# Fitting a minibinder to an HNH endonuclease

A tryptophan sits on a helix of this HNH endonuclease from Streptomycetaceae, offering a broad, flat ring with an arginine about one turn away on either side. It is part of the site covered by a 63-residue minibinder, whose variants are compared here. Every structure and outcome that follows is a computational prediction, and none comes from an assay.

Target sequence: MTADDGRPENQWPVPPPWMWGCPECVRLYRRMKRVQEETDERRRSGDRGVDHDPLDSMIGSRIRLARHLVTGHREHLPDWTPGCERCAWHHRILDTSPEPRHPGGAAAMVAAEHRAFHLFVPPRVVGLM

Starting binder: NIIKELEDEAIEQFITGGAEKLYKRIKKLLKKNGDKFSTSELFTIKYYLYVLKKLIKERKAAA

This is the structural model for those sequences.
Amino acid sequence: MTADDGRPENQWPVPPPWMWGCPECVRLYRRMKRVQEETDERRRSGDRGVDHDPLDSMIGSRIRLARHLVTGHREHLPDWTPGCERCAWHHRILDTSPEPRHPGGAAAMVAAEHRAFHLFVPPRVVGLM
Amino acid sequence: NIIKELEDEAIEQFITGGAEKLYKRIKKLLKKNGDKFSTSELFTIKYYLYVLKKLIKERKAAA
Repeated sequence: MTADDGRPENQWPVPPPWMWGCPECVRLYRRMKRVQEETDERRRSGDRGVDHDPLDSMIGSRIRLARHLVTGHREHLPDWTPGCERCAWHHRILDTSPEPRHPGGAAAMVAAEHRAFHLFVPPRVVGLM
Repeated sequence: NIIKELEDEAIEQFITGGAEKLYKRIKKLLKKNGDKFSTSELFTIKYYLYVLKKLIKERKAAA
């Protein structure tokens, strides 16, 4: 990361080898990285002459990869990460939801998506989502 | 700070069943003050909107 201040929480994780063996993982990961690069380029080119609000594309591309990991690679999803406040946030919502809790429910799905983010999103950014 | 307040409120409102009310408040906040948030703050706010939207949609489908 060119804006890296040397702290490990700002570094992109190295994806596990099994992700590179799945064409859909590769496609979604590459799309996510392309969106990130386009967003970074817009930011560098200035804020007054360039619209710099592509956050829906950034969020969406990460969610699409995470969703694929949840639906197609469930056995590889990490468990909750100790010390991650966002893991705790999702866990509490899941535990206190008034709706029936089942693997296909919205609370369970977004919690699983968050767990998947730990595989491919820098730790600082995982703390934001 | 306003992002921290939203994080704490999201948990409280979700526990009490106020997700739709919170969703609408956040949408209004973005409309009125969106250009005052940093990129990181906007990212977090938009992620919260995604989560709330999914939960609200499920609740309505179950009703």

The binder's first helix lies against that tryptophan, Trp89, and its neighbours Arg86, Arg92 and Ile93. Its third helix stretches across the target from Leu128 to Ala106. Each candidate is built on and compared with the parent sequence, meaning the best design up to that point.

## I11F, V51W and E58L

With these three substitutions, the modelled interaction gets weaker. Binder Ile11 and Val51 both rest on target Trp89, whereas the larger Phe11 sits on Arg92 and Ile93, and Trp51 on Val110. Leu58 cannot make the glutamate's hydrogen bond to the backbone of target Ala106. The new rings may fit poorly, though no single change can be blamed.

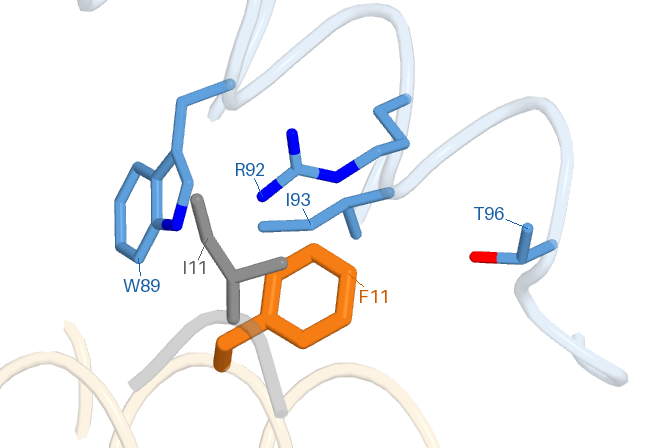
Close-up of I11F, with the old side chain gray, the new one orange, and target Trp89, Arg92, Ile93 and Thr96 blue. Dashes in these pictures mark polar contacts in a single prediction; the description keeps to bonds found in a majority of the models.

## I15D and E58S

Predicted binding stays about level. Asp15 gives up the isoleucine's contact with target Thr96, and the short Ser58 only grazes target Glu99 and Ala106, without the backbone hydrogen bond. Neither lost contact seems essential. The parent sequence is kept.

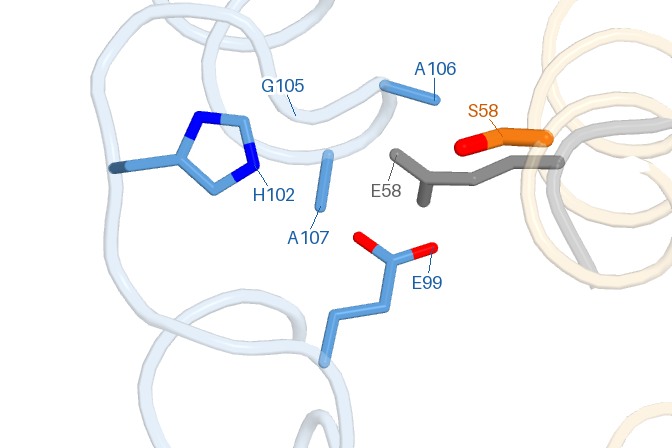
E58S beside target Glu99, Gly105 and Ala106.

## T39S, Y47L and E58R

This trio is predicted to diminish binding sharply. In the parent sequence, Thr39 is peripheral and Glu58 meets target Ala106, while Tyr47 hydrogen-bonds to target His90 and the Met129 backbone. Leucine can make neither of the tyrosine's bonds, a plausible cost, but the candidate cannot be placed reliably enough to check.

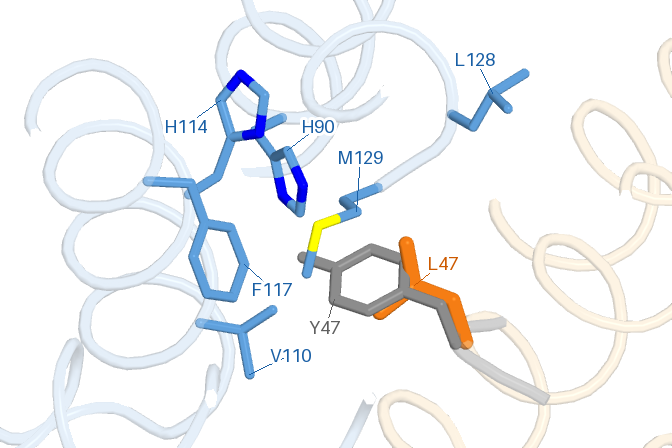
Y47L among target His90, Phe117 and Met129.

## L42E, Y48G and L55V

The result is a weaker modelled interaction. Beforehand, binder Leu42 touches target Leu55, binder Tyr48 lies on target Arg86 and Trp89, and the binder's own Leu55 meets target Ala106 and Ala107. All three substitutions remove nonpolar surface, and glycine may also loosen the helix, but the new arrangement is too uncertain to interpret.

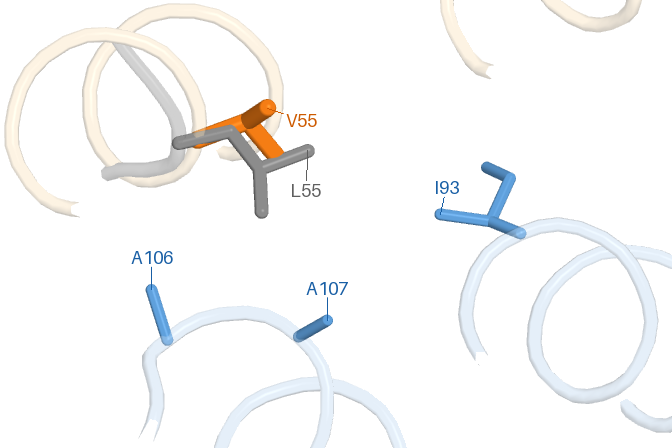
L55V near target Ile93, Ala106 and Ala107, with the candidate laid onto the parent sequence's pose.

## K54E and R59Q

Together, these substitutions are predicted to boost binding. Binder Lys54 holds a positive charge close to target Arg67. Glu54 forms a salt bridge there instead, and lies against target Met109 as well as Val110. Position 59 makes no lasting contact before or after. Trading repulsion for attraction is a reasonable explanation, although neither change is tested alone. Both enter the parent sequence.

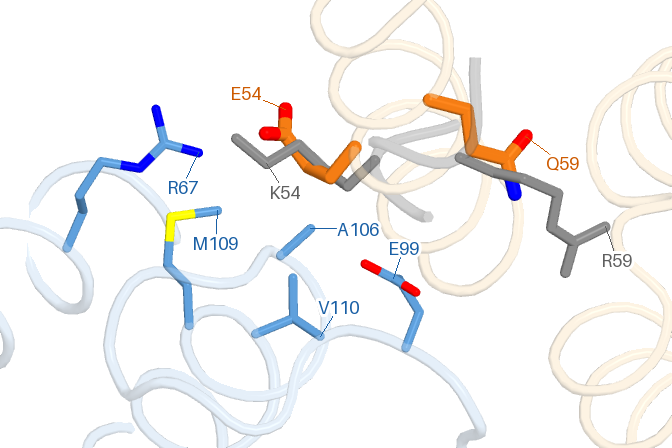
K54E and R59Q with target Arg67, Met109 and Val110.

## Y47N, Y48Q and Y50N

Here the modelled interaction gets much weaker. The binder's three tyrosines combine packing with hydrogen bonds: Tyr47 to target His90 and Met129, Tyr48 to Arg86, and Tyr50 to Arg67 and Glu113. Small amides probably cannot match their combined reach and surface, and no dependable structure of the complex emerges.

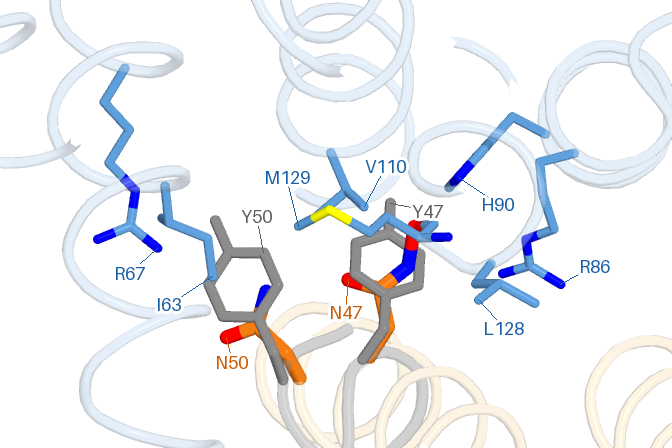
Y47N and Y50N amid target Ile63, Arg67, His90 and Met129.

## S40D

This substitution makes little difference to predicted binding. Like the serine, Asp40 touches target Leu128, and it adds a contact with Met1 and a salt bridge to Arg124. Elsewhere, binder Ile15 leaves target Thr96. The new charge pair may barely repay the cost of shedding water, and it is not adopted here.

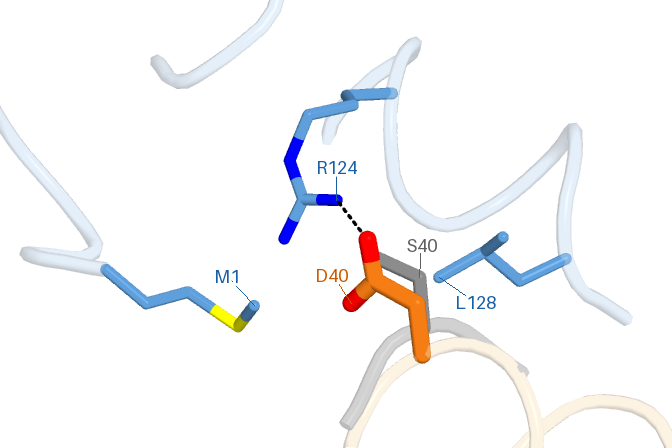
S40D next to target Met1, Arg124 and Leu128.

## V51F and E54Y

Predicted binding diminishes steeply with this pair. Phe51 keeps the valine's contacts with target Trp89 and Val110 and adds Ile93. Tyr54 rests on target Ala106 and Val110 but forfeits the salt bridge to Arg67, and binder Tyr48 loses its hydrogen bond to target Arg86. Both lost charge pairing and crowding could contribute.

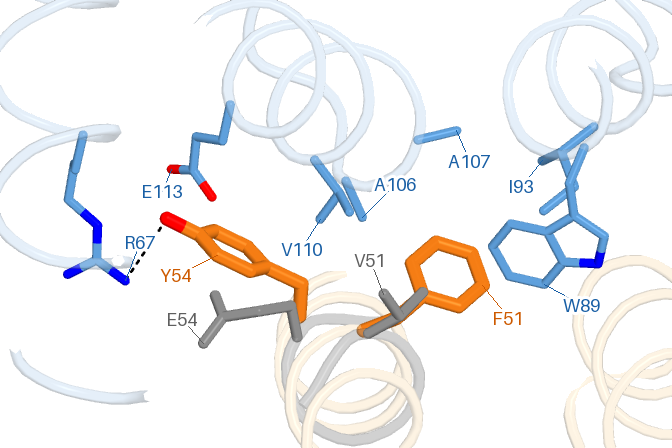
E54Y and V51F with target Arg67, Trp89, Ile93 and Val110.

## I11Y and T44L

The modelled interaction weakens. Tyr11 gains a hydrogen bond to target Thr96 but gives up the isoleucine's contact with Trp89. Leu44 still touches target Leu128, yet has no hydroxyl to bond with its backbone as threonine does. Either loss might matter.

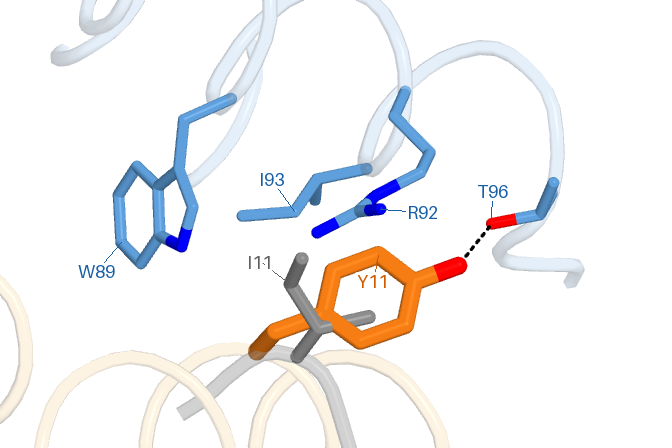
I11Y beside target Trp89, Arg92, Ile93 and Thr96.

## E7D

Shortening this acid leaves predicted binding essentially unchanged. Asp7 reproduces the glutamate's salt bridge to target Arg86, along with its backbone hydrogen bond and packing at Trp89. Either length appears to serve, and the parent sequence retains Glu7.

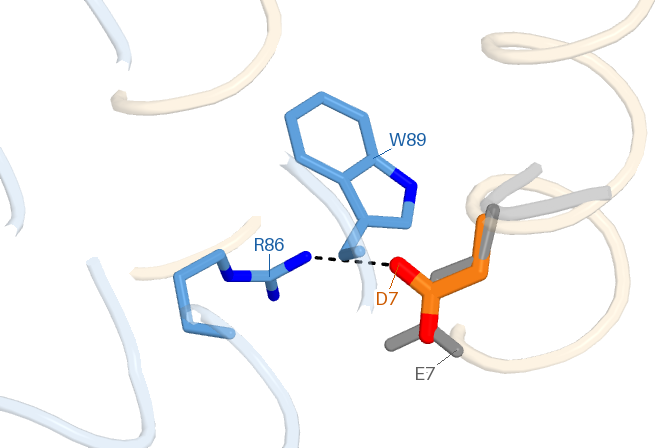
E7D with target Arg86 and Trp89.

## F14R, Y48R and E58Q

These changes are expected to diminish binding. Arg14 keeps the phenylalanine's contact with target Ile93 but not with Ala107. Arg48 puts a positive charge beside target Arg86, where tyrosine offers a hydrogen bond, although it does bond to the Leu128 backbone. Gln58 preserves the bond to target Ala106. Charge repulsion is one possible cause.

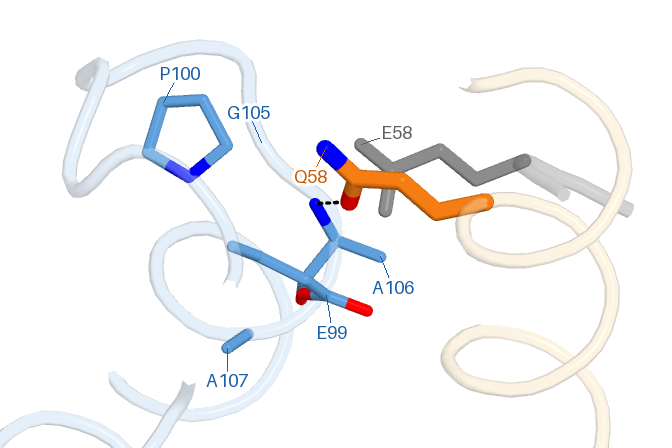
E58Q near target Glu99, Gly105 and Ala106.

## E7Q and E58L

A far weaker modelled interaction follows from removing these two acids. Gln7 stays on target Trp89 but loses the salt bridge to Arg86, while Leu58 touches target Ala106 without bonding to it. Binder Tyr47 also loses its bond to target Met129. Since Asp7 and Ser58 are tolerated in earlier candidates, the charge at position 7 may matter, but its effect is not isolated.

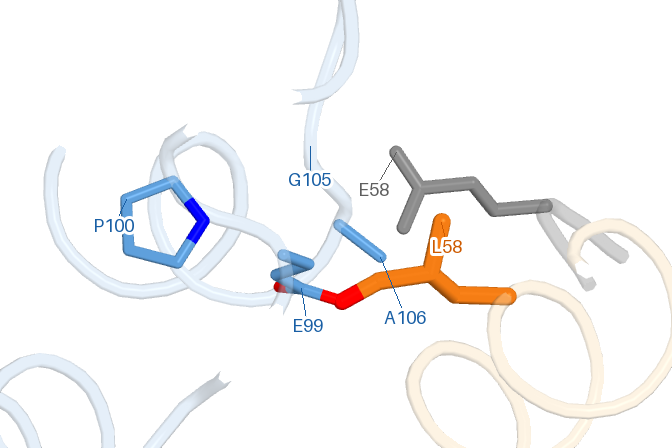
E58L facing target Glu99, Pro100, Gly105 and Ala106.

## I11K, E54A and E58A

This candidate is predicted to bind more weakly. Lys11 retains only target Trp89 from the isoleucine's contacts, dropping Arg92 and Ile93. The alanines remove the salt bridge to target Arg67 and the hydrogen bond to Ala106. New packing elsewhere apparently fails to compensate.

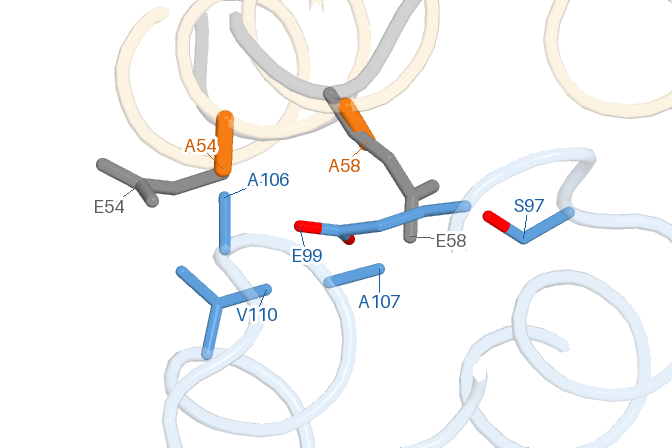
E58A and E54A near target Glu99, Ala106 and Val110, with the old binder laid onto the new pose.

## Y48L

With this one substitution, the modelled interaction gets much stronger. Leu48 abandons the tyrosine's hydrogen bond and packing with target Arg86 and simply lies against Trp89. The binder's first helix gains too: Lys4 pairs with target Glu85, Asp8 pairs with target Arg92, and Phe14 reaches target Ala106.

A compact hydrophobic side chain may let both helices settle more closely. That would fit the earlier candidates carrying glycine, glutamine or arginine here, none of which offers leucine's nonpolar surface. Leu48 joins the parent sequence.

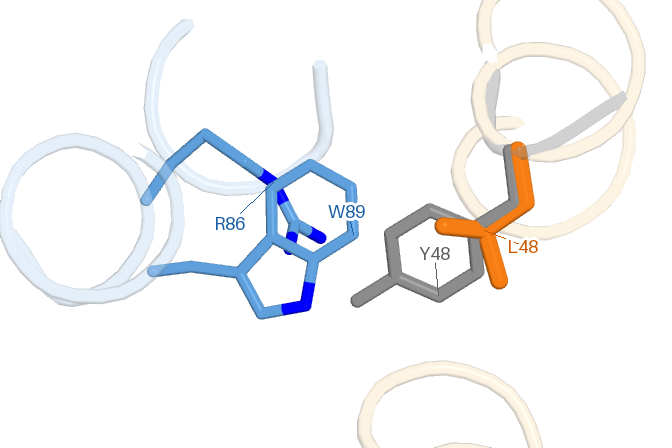
Y48L alongside target Arg86 and Trp89.

## T44S, E54V and E58A

Computed binding diminishes with these smaller side chains. Ser44 only brushes target Leu128, losing the threonine's backbone bond. Val54 keeps target Val110 but cannot pair with Arg67, and Ala58 scarcely reaches target Ala106. Three polar links vanish at once, so their separate costs are unknown.

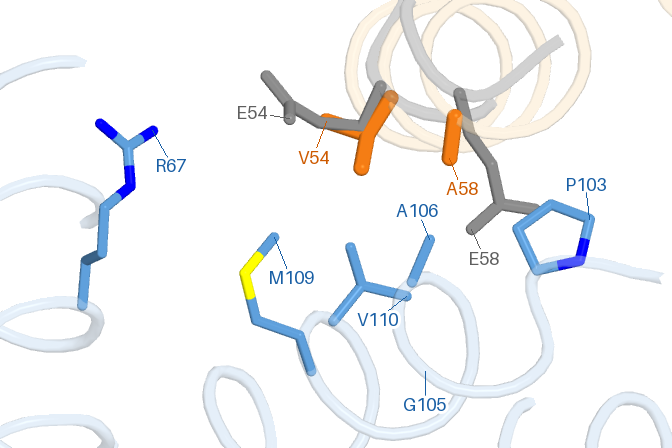
E54V and E58A with target Arg67, Ala106 and Val110.

## K4H, E7D and I11W

The modelled interaction comes out weaker. His4 loses the lysine's salt bridge to target Glu85, while Asp7 holds target Arg86 but no longer packs against Trp89. Trp11 touches the same residues as isoleucine, yet nearby binder Asp8 parts from target Arg92. The missing charge pairs could account for the decline.

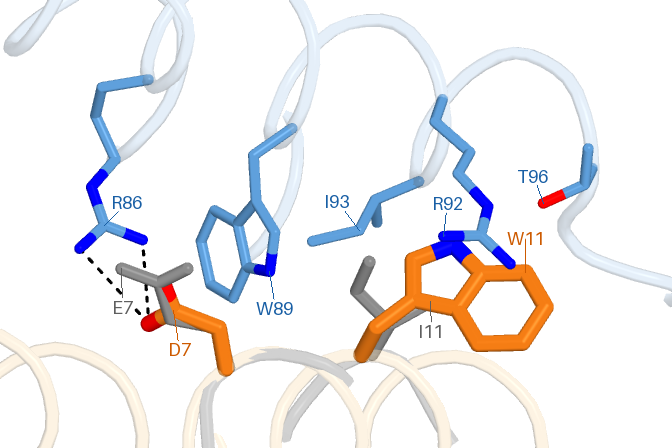
I11W and E7D among target Arg86, Trp89, Arg92 and Ile93.

## I11V and S40D

Predicted binding holds steady. Val11 covers target Trp89, Arg92 and Ile93 as isoleucine does, suggesting the extra carbon is dispensable. Asp40 again adds a salt bridge to target Arg124 without evident benefit. Neither is carried forward from this candidate.

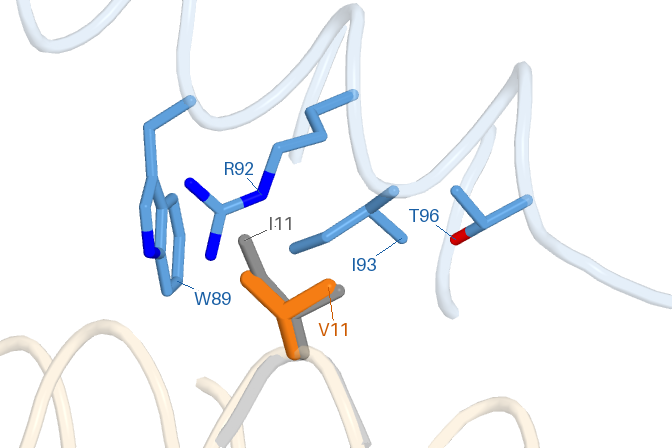
I11V against target Trp89, Arg92 and Ile93.

## A10V, I11S and S40D

This combination is predicted to boost binding. Val10 rests on target Trp89, which alanine hardly reaches. Ser11 keeps target Trp89 and Ile93 but not Arg92, and Asp40 pairs with target Arg124. Some contacts disappear, including binder Asp8's salt bridge, so the contacts only partly explain the gain. Shifting bulk from position 11 to 10 may suit the tryptophan, but that is not tested separately. All three substitutions are kept.

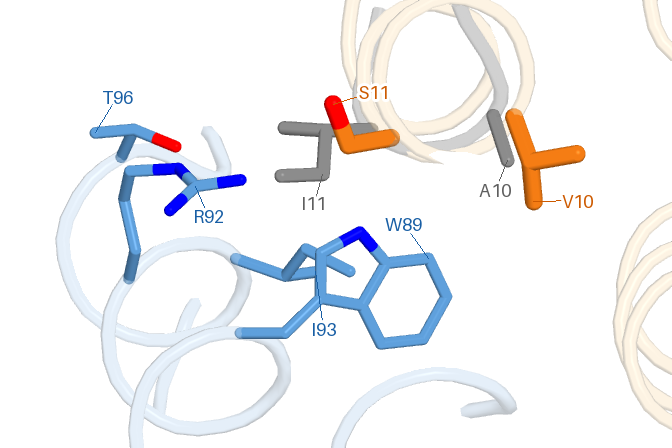
I11S and A10V beside target Trp89, Arg92, Ile93 and Thr96.

## A10V, I11S, S40D, Y48L, K54E and R59Q together

The best design overall carries these six substitutions, and its modelled interaction is much stronger than that of the starting binder.

Final binder: NIIKELEDEVSEQFITGGAEKLYKRIKKLLKKNGDKFSTDELFTIKYLLYVLKELIKEQKAAA

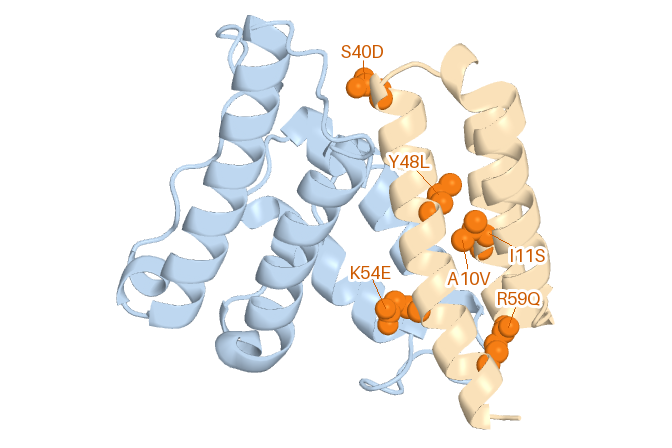
The whole final complex, with the target pale blue, the binder pale orange and side chains that differ from the start as orange spheres.

## What this target wants from a binder

Around target Trp89, the predictions favor compact side chains. The clearest case is leucine at binder position 48, accompanied in the best design by Val10 and Ser11, with Phe14 covering target Ile93 nearby. Every candidate with an aromatic residue at binder position 11 or 51 fares worse, though always alongside other changes.

The predictions also favor acids facing the target's arginines: glutamate at binder position 54 for Arg67, and glutamate or aspartate at 7 for Arg86. Positive charges at 48 and 54 look best avoided. Binder Lys4 complements target Glu85, while Asp40 alone makes little difference.

Along the binder's third helix, the favored designs keep Phe43 in a hydrophobic patch, Lys46 beside target Asp56, and the hydrogen bonds of Thr44, Tyr47 and Tyr50. Both candidates that replace Tyr47 suffer large predicted losses, whereas positions 15 and 58 tolerate at least some change. A hydrogen bond is not automatically worth keeping, however: the largest predicted gain comes from giving one up for a leucine against the target's tryptophan.